# Reading a Nanobody Interface: Mutations Against a HIT Domain Protein

The target is a histidine triad (HIT) domain-containing protein from the Microgenomates group of bacteria, and the sequence shown may be just one domain of it. The binding site spans several strands, neighbouring loops and the end of a helix.

Target sequence: MESCVFCKIAAGSLPAEKVYEDDEMIVIPDKNPAAAIHLLFISKSHGEEFHSVDPGKLARMLGKVREKIAELKMAYRVAMNGMGATLVSNHLHIHLLEKVSADRPV

The binder is a nanobody, a single antibody domain with three variable loops (CDR1, CDR2 and CDR3) on a conserved framework.

Starting nanobody: QVQLVESGGGLVQAGGSLRLSCAASGFTFSPIIMAWYRQAPGKEREWVAAIRKDLSNIKYADSVKGRFTISRDNAKNTVYLQMNSLKPEDTAVYYCYVLRTRLYWGQGTQVTVSA

Predicted starting complex, target first:
């Protein structure tokens, strides 16, 4: 997927500051953060969505999110934007943000 | 092992200045993000300022914009917070916060601003 920024980061052709990496995911700070700490947990596979990803893989990705939440020790938001709500479609990524306002509707 | 050593806190009169430092050691690679947070008595911990390794993405809380300046020395893995025009409402424990592979908090340094 030549146009997918997350595919390029996973392949190493676009540099990113990796907080964590394994064979299934990469964790990086968002380039345009909405908070002081804004992490992206990015699947290494293109074409996955929240409803279609292997449940075991999703659980392992969320396990890493939970680990970072425990380290964060502040108010947080976890968000996943599906098709139509994200600039990067068909590439599963989870947001973790510290300190979010309750002024946004769910 | 990772250690964060904060310094520079103290008592100051309103309108005064302080410079906080946080020296980070035990990292193989420079921290990706270094930040300052603060917590006043009875209040939630709040973000103050953050700076990335490449210095391209400096962010401040609205309450401190124009008065506080964050900087870092990557050779020393040290982050600074220059606090000018201090107000009593800036009274808090100030915490260094560092991201590399994990998120680390310092123990905090007290800043007290008297009227």
């Amino acid at each position: 997927m030549e146009s997918c920024v997350f595919c390029k980061i996973a392949a190493g052709s676009l540099p990113a500051e990796k907080v964590y990496e394994d064979d299934e995911m990469i964790v990086i700070p968002d380039k345009n953060p909405a908070a002081a700490i804004h992490l992206l947990f990015i699947s290494k596979s293109h074409g996955e969505e929240f409803h279609s990803v292997d449940p075991g893989k999703l659980a392992r990705m969320l396990g890493k999110v939970r680990e970072k939440i425990a380290e964060l020790k502040m108010a947080y938001r976890v968000a996943m934007n599906g098709m139509g709500a994200t600039l990067v479609s068909n590439h599963l990524h989870i947001h973790l943000l510290e300190k979010v306002s309750a002024d946004r509707p769910v | 092992q990772v250690q964060l050593v904060e310094s520079g806190g103290g008592l100051v009169q309103a309108g005064g200045s302080l410079r906080l430092s946080c020296a980070a050691s035990g990292f193989t690679f420079s921290p990706i993000i270094m930040a300052w947070y603060r917590q006043a008595p009875g209040k939630e911990r709040e973000w103050v300022a953050a700076i990335r390794k490449d210095l391209s993405n400096i962010k401040y809380a609205d309450s401190v914009k124009g008065r506080f300046t964050i900087s870092r020395d990557n050779a020393k893995n040290t982050v600074y917070l220059q606090m000018n025009s201090l107000k009593p409402e800036d009274t808090a424990v100030y915490y260094c916060y560092v991201l590399r592979t994990r998120l680390y908090w310092g123990q905090g340094t007290q800043v007290t601003v008297s009227a």

Residues are numbered sequentially along each chain, not by an antibody scheme. All structures and changes in binding described here come from computation, not from experiment. Each variant is compared with the parent sequence, meaning the best design so far.

## 1. F29L

Binder F29, in CDR1, has no lasting contact with the target. With leucine in its place, the variant ranks about the same as the parent sequence. The leucine also stays off the target, which probably explains why the ring is dispensable. Elsewhere, binder L103 picks up a contact with target I37, to no evident benefit.

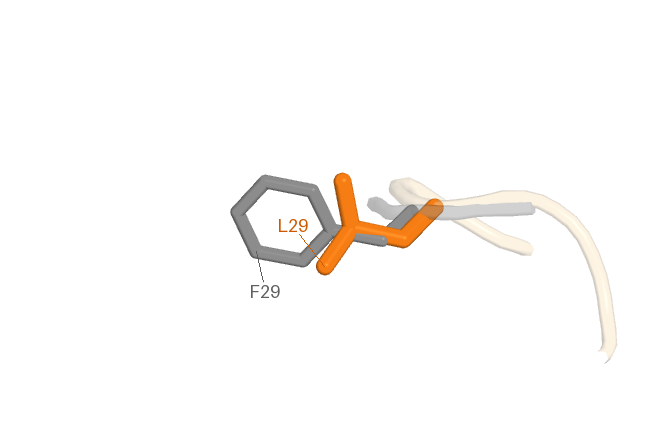
F29L has no target residue near enough to draw; in the close-ups, the old side chain is gray, the new one orange and target residues blue. Throughout, dashed lines are the polar contacts of just the one model drawn; the discussion ignores those that don't recur across predictions.

## 2. N57G and L103S

In CDR2, binder N57 hydrogen-bonds to the backbone of target K31 and rests on target P33. In CDR3, L103 packs against target E71 and L72, with a backbone hydrogen bond to E71.

The variant ranks worse, and no reliable binding arrangement emerges. Glycine has no side chain to offer, and serine is small and polar where leucine supplied nonpolar surface. Either loss could be responsible.

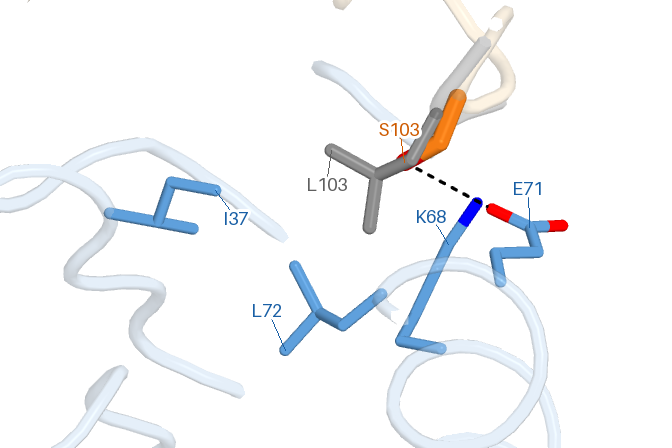
L103S is shown with target I37, K68, E71 and L72.

## 3. I33P and L99I

Binder I33, in CDR1, lies against target I37, while L99, in CDR3, lies against target V19. Changing both gives a much weaker predicted binder whose position on the target is uncertain.

Proline restricts the backbone and removes its amide hydrogen. Isoleucine matches leucine in size but branches closer to the backbone. Either could disturb these hydrophobic contacts, and this variant cannot separate them.

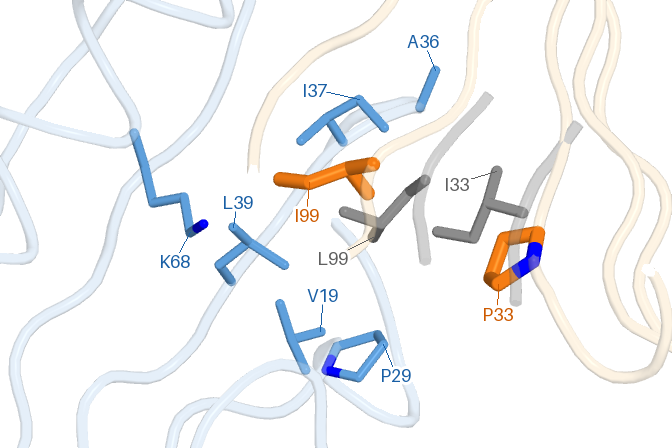
L99I and I33P are overlaid on the parent's pose, near target V19, P29, I37 and L39.

## 4. I32L, Y97L and R102M

Binder I32, in CDR1, touches target E17 and V19. In CDR3, Y97 packs against target I37 and L72, and R102 lies along target E71.

The ranking is essentially unchanged, so the parent sequence stays. Binder L32 keeps the old contacts and adds target P29, L97 keeps I37 but loses L72, and M102 still meets E71. In the framework, Y37 gains a hydrogen bond to target E98 and E44 a salt bridge to target K99. Each replacement retains a nonpolar surface for packing, which may explain the tolerance, although gains and losses could also cancel.

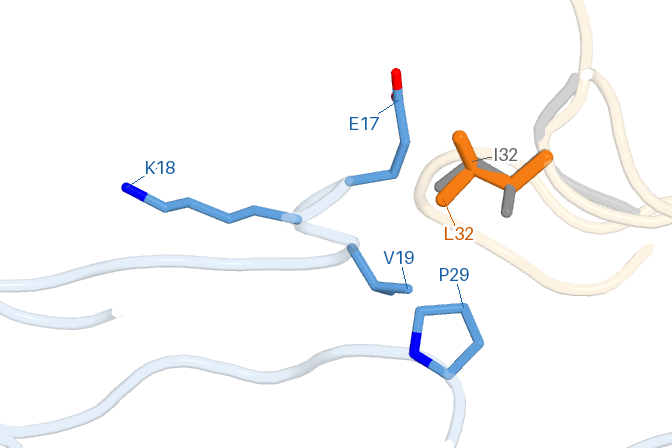
I32L is shown beside target E17, K18, V19 and P29.

## 5. T101W

Binder T101, in CDR3, forms a backbone hydrogen bond to target K68. The tryptophan variant ranks far worse and cannot be placed on the target with confidence.

A backbone bond does not directly use the side chain, but it does need the loop to approach closely. The large indole ring probably prevents that approach or reshapes the loop.

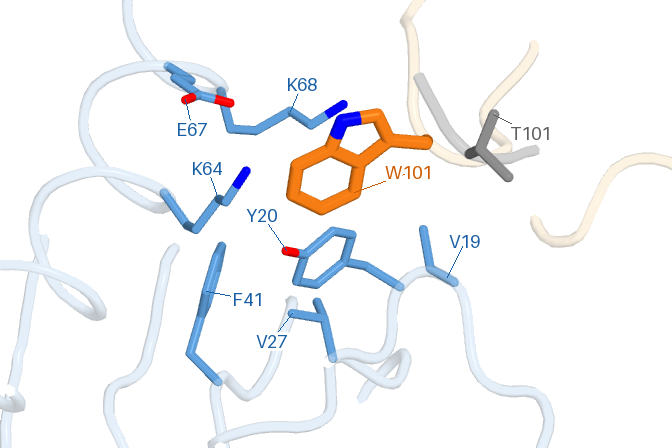
T101W is shown among target residues including V19, Y20, F41 and K68.

## 6. I33N and K53L

Binder I33 contacts target I37, and K53, in CDR2, forms a salt bridge with target E17. This variant is expected to be a much weaker binder, and its docking is unresolved.

Asparagine puts a polar amide at a hydrophobic contact, while leucine removes the charge that pairs with the glutamate. Both are plausible costs, but their shares are unknown.

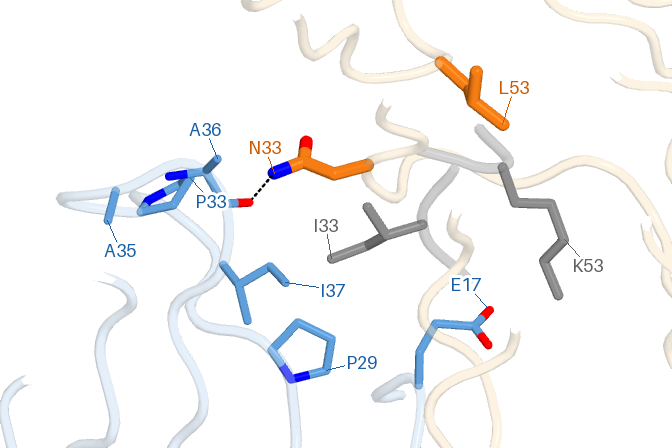
I33N and K53L appear with target residues including E17, P29, A36 and I37.

## 7. F29S

Binder F29, which makes no steady target contact, now becomes a small polar residue. The variant ranks level with the parent sequence, which is kept.

Serine stays off the target too. Binder Y37 gains its hydrogen bond to target E98, and L103 reaches target I37, without moving the ranking. Since phenylalanine, leucine and serine perform alike, position 29 appears to contribute little to recognition.

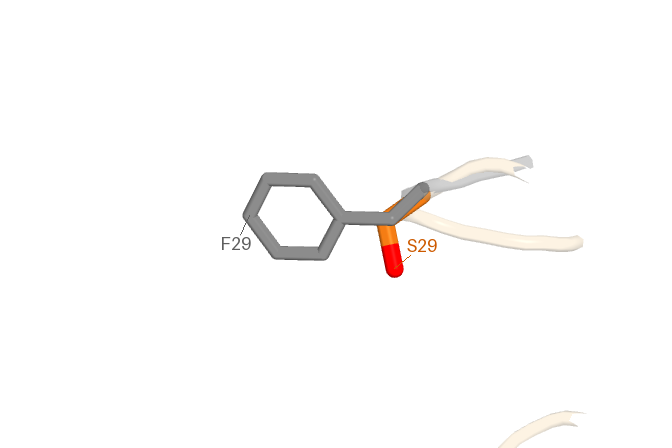
F29S is shown with no target residue close enough to draw.

## 8. I32S

Binder I32 packs against target E17 and V19. Serine here makes the variant rank far worse, leaving no dependable model of the complex.

This single mutation shows that the position matters. Leucine was tolerated in variant 4, so the likely requirement is enough hydrophobic bulk to cover the target's valine and the carbon chain of its glutamate.

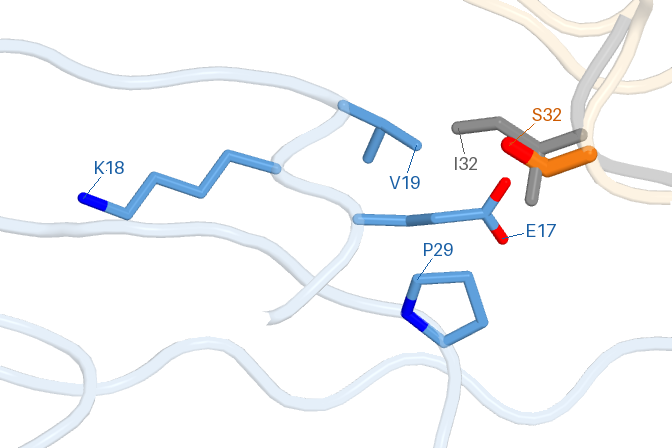
I32S is shown near target E17, K18, V19 and P29.

## 9. R100K

Binder R100, in CDR3, only grazes target E17, K18 and V19. Lysine leaves predicted binding about where it was, and the mutation is not kept. The new side chain just brushes target V19. Exchanging one long, positive residue for another at so light a contact probably changes little.

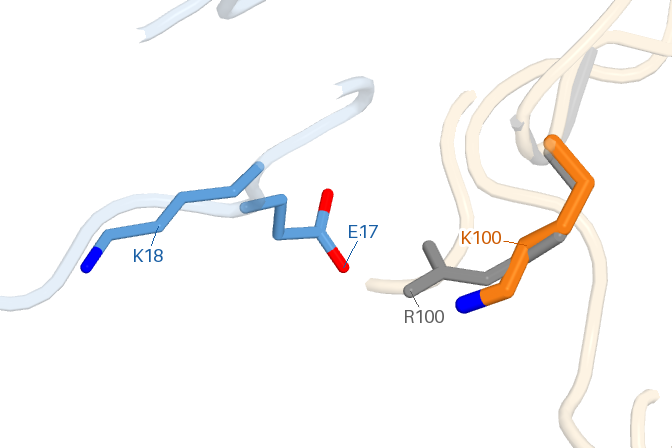
R100K is shown with target E17 and K18.

## 10. R52W and L103I

Binder R52, in CDR2, hydrogen-bonds to the backbone of target D30. Binder L103 packs against target E71 and L72 and bonds to E71 through its backbone.

This variant ranks better and becomes the parent sequence. W52 gives up the hydrogen bond but spreads over target P29, D30 and K31, while I103 preserves the leucine's contacts. Binder I33 and L99 also reach target P29, and Y37 bonds to target E98. Broader packing around the proline is a plausible explanation, but neither mutation is tested alone.

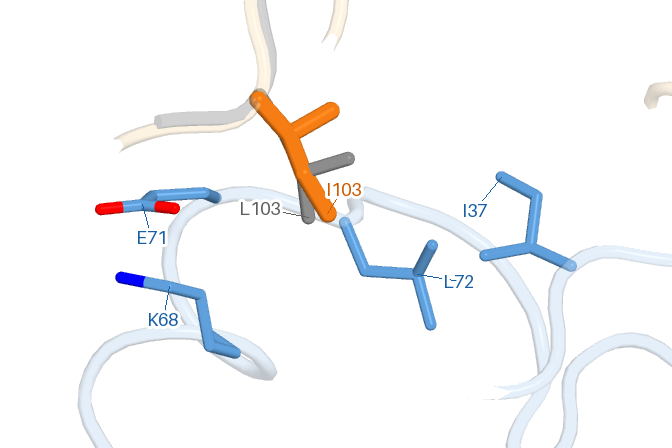
L103I is shown with target I37, K68, E71 and L72.

## 11. L99I, R102S and I103W

All these mutations fall in CDR3. Binder L99 touches target V19 and P29, R102 now has a salt bridge as well as packing with target E71, and I103 sits against target E71 and L72.

The variant ranks far worse, with no trustworthy pose. Altered branching at 99, lost length and charge at 102, and added bulk at 103 could each unseat the loop.

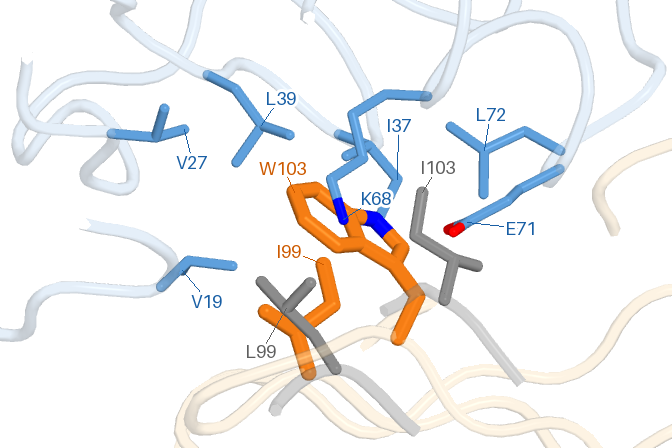
I103W and L99I appear with target residues including V19, I37, E71 and L72.

## 12. Y97F

Binder Y97 packs against target I37, and phenylalanine removes only its hydroxyl group. The variant is expected to be a stronger binder, and it is the new parent sequence.

F97 still meets target I37, while framework W105 loses a contact with target K73. The contacts alone do not explain the gain. Possibly the hydroxyl is costly to bury beside a hydrophobic residue without a hydrogen-bond partner.

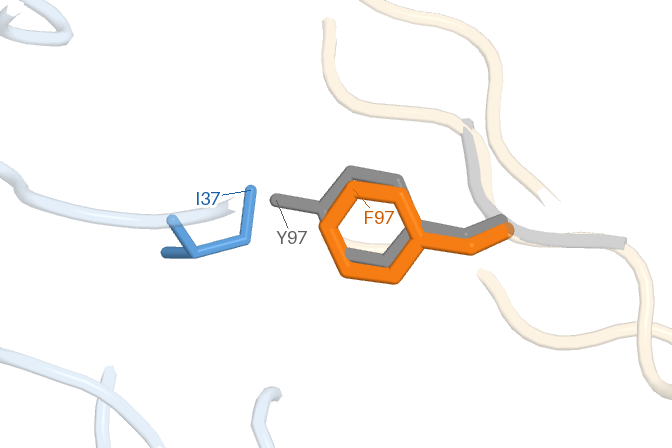
Y97F is shown against target I37.

## 13. I33E and F97Y

In the parent sequence, binder I33 rests on target P29 and F97 on target I37. The double mutant ranks worse.

Binder E33 merely skims target A36, Y97 keeps I37, and W52 loses target D30. New framework contacts, from Y37 to target I37 and R45 to target M74, do not compensate. Restoring tyrosine undoes the previous gain, and a charge at a nonpolar contact may add to the cost.

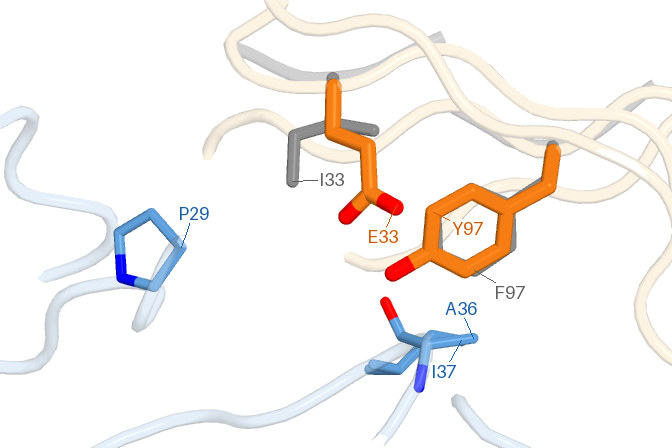
F97Y and I33E are shown with target P29, A36 and I37.

## 14. I32D and K53R

Binder I32 covers target E17 and V19, and K53 pairs with the charge of E17. The variant is predicted to bind far more weakly, and its placement is unreliable.

Arginine could in principle keep the salt bridge. Aspartate is the likelier culprit, since it removes hydrophobic bulk, as serine did, and brings a negative charge near target E17. Its effect is not isolated, however.

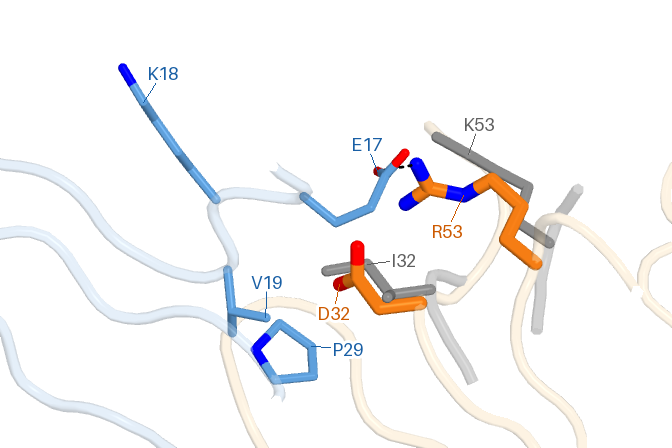
I32D and K53R appear with target E17, K18, V19 and P29.

## 15. I103W

Binder I103 packs against target E71 and L72 while its backbone bonds to E71. With tryptophan as the only change, the variant ranks far worse and finds no convincing pose.

The ring is probably too large for a space that accepts leucine or isoleucine. This mutation could by itself account for variant 11, which therefore says little about L99I or R102S.

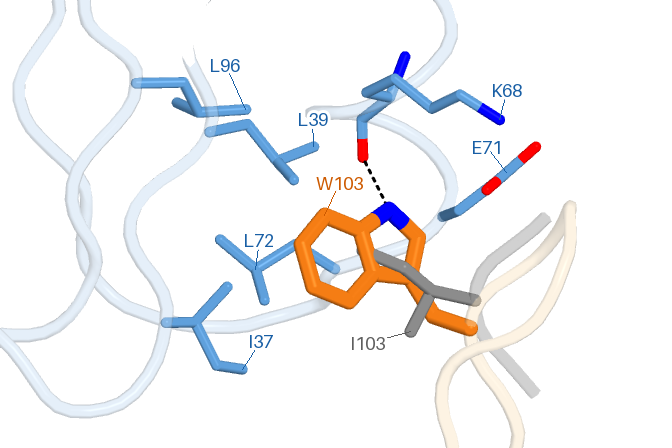
I103W is shown among target residues including I37, L39, E71 and L72.

## 16. F29L, I58T and F97L

Neither binder F29 nor I58, in CDR2, holds a steady target contact, whereas F97 packs against target I37. The combination ranks better and becomes the parent sequence.

Binder L29 and T58 remain off the target, and L97 keeps I37. Around them the interface shifts: binder I33, Y37 and A50 gain target A36, while W47 loses it. Binder W52 also leaves target K31, and L99 leaves target P29. The smaller side chain at 97 may let the surfaces settle differently. However, leucine there gave no net gain in variant 4, and an indirect effect of the other mutations remains possible.

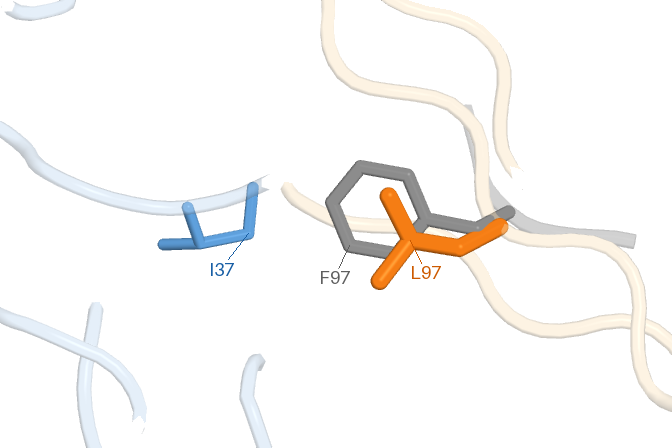
F97L is shown against target I37.

## 17. W52Y, L97Y and I103L

Binder W52 now rests on target P33, and L97 on target I37. Binder I103 packs against target I37, E71 and L72, with its backbone bond to E71.

The variant ranks far worse, although much of the interface persists. Binder Y52 contacts target P29 and P33 and bonds to the backbone of D30, while Y97 and L103 keep their predecessors' contacts. Binder I33 and Y37 lose target A36 and K59 loses target P33, but new contacts appear, including I32 with target P29. Tyrosine at 97 is again a suspect, though the contacts do not explain so large a drop.

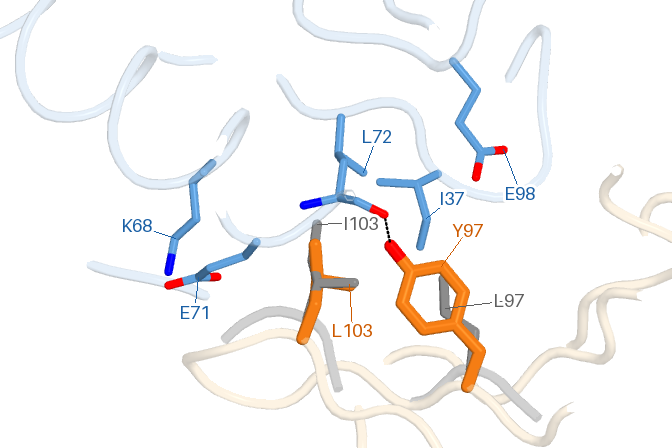
I103L and L97Y are shown with target I37, K68, E71, L72 and E98.

## The resulting design

Variant 16 is the best overall. It carries F29L, R52W, I58T, Y97L and L103I, ranks far better than the starting nanobody, and has a confidently predicted interface.

Final nanobody: QVQLVESGGGLVQAGGSLRLSCAASGFTLSPIIMAWYRQAPGKEREWVAAIWKDLSNTKYADSVKGRFTISRDNAKNTVYLQMNSLKPEDTAVYYCLVLRTRIYWGQGTQVTVSA

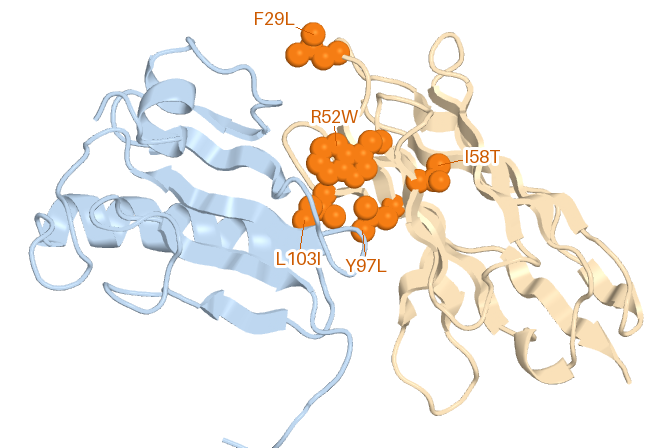
The final complex shows the target in pale blue and the binder in pale orange, with side chains that differ from the start as orange spheres.

## What this target wants from a binder

The predictions favor hydrophobic side chains of moderate size over target V19, I37 and L72. At binder position 32, that means isoleucine or leucine. At 97, phenylalanine outranks tyrosine, and the best design has leucine. Position 103 accommodates isoleucine or leucine. Binder I33 and L99 complete this surface, and every variant altering either ranks lower, though always with other mutations present. Tryptophan at 52, packed against target P33, is also part of the favored combination.

Polar contacts surround this packing in the final model. Binder K53 and R100 pair with target E17, R102 pairs with target E71, and T101 and I103 make backbone bonds to target K68 and E71. The framework participates too: Y37 bonds to target E98, K59 to target N32, and W105 to the backbone of target E71 and L72. Not every charge looks essential, since methionine at 102 is tolerated in combination, and position 29 accepts quite different residues.

The predictions most clearly disfavor serine at 32 and tryptophan at 101 or 103. Less directly, they argue against aspartate at 32, serine at 103, and proline or polar residues at 33. They favor nonpolar side chains that fit the available space, with charges placed opposite the target's glutamates.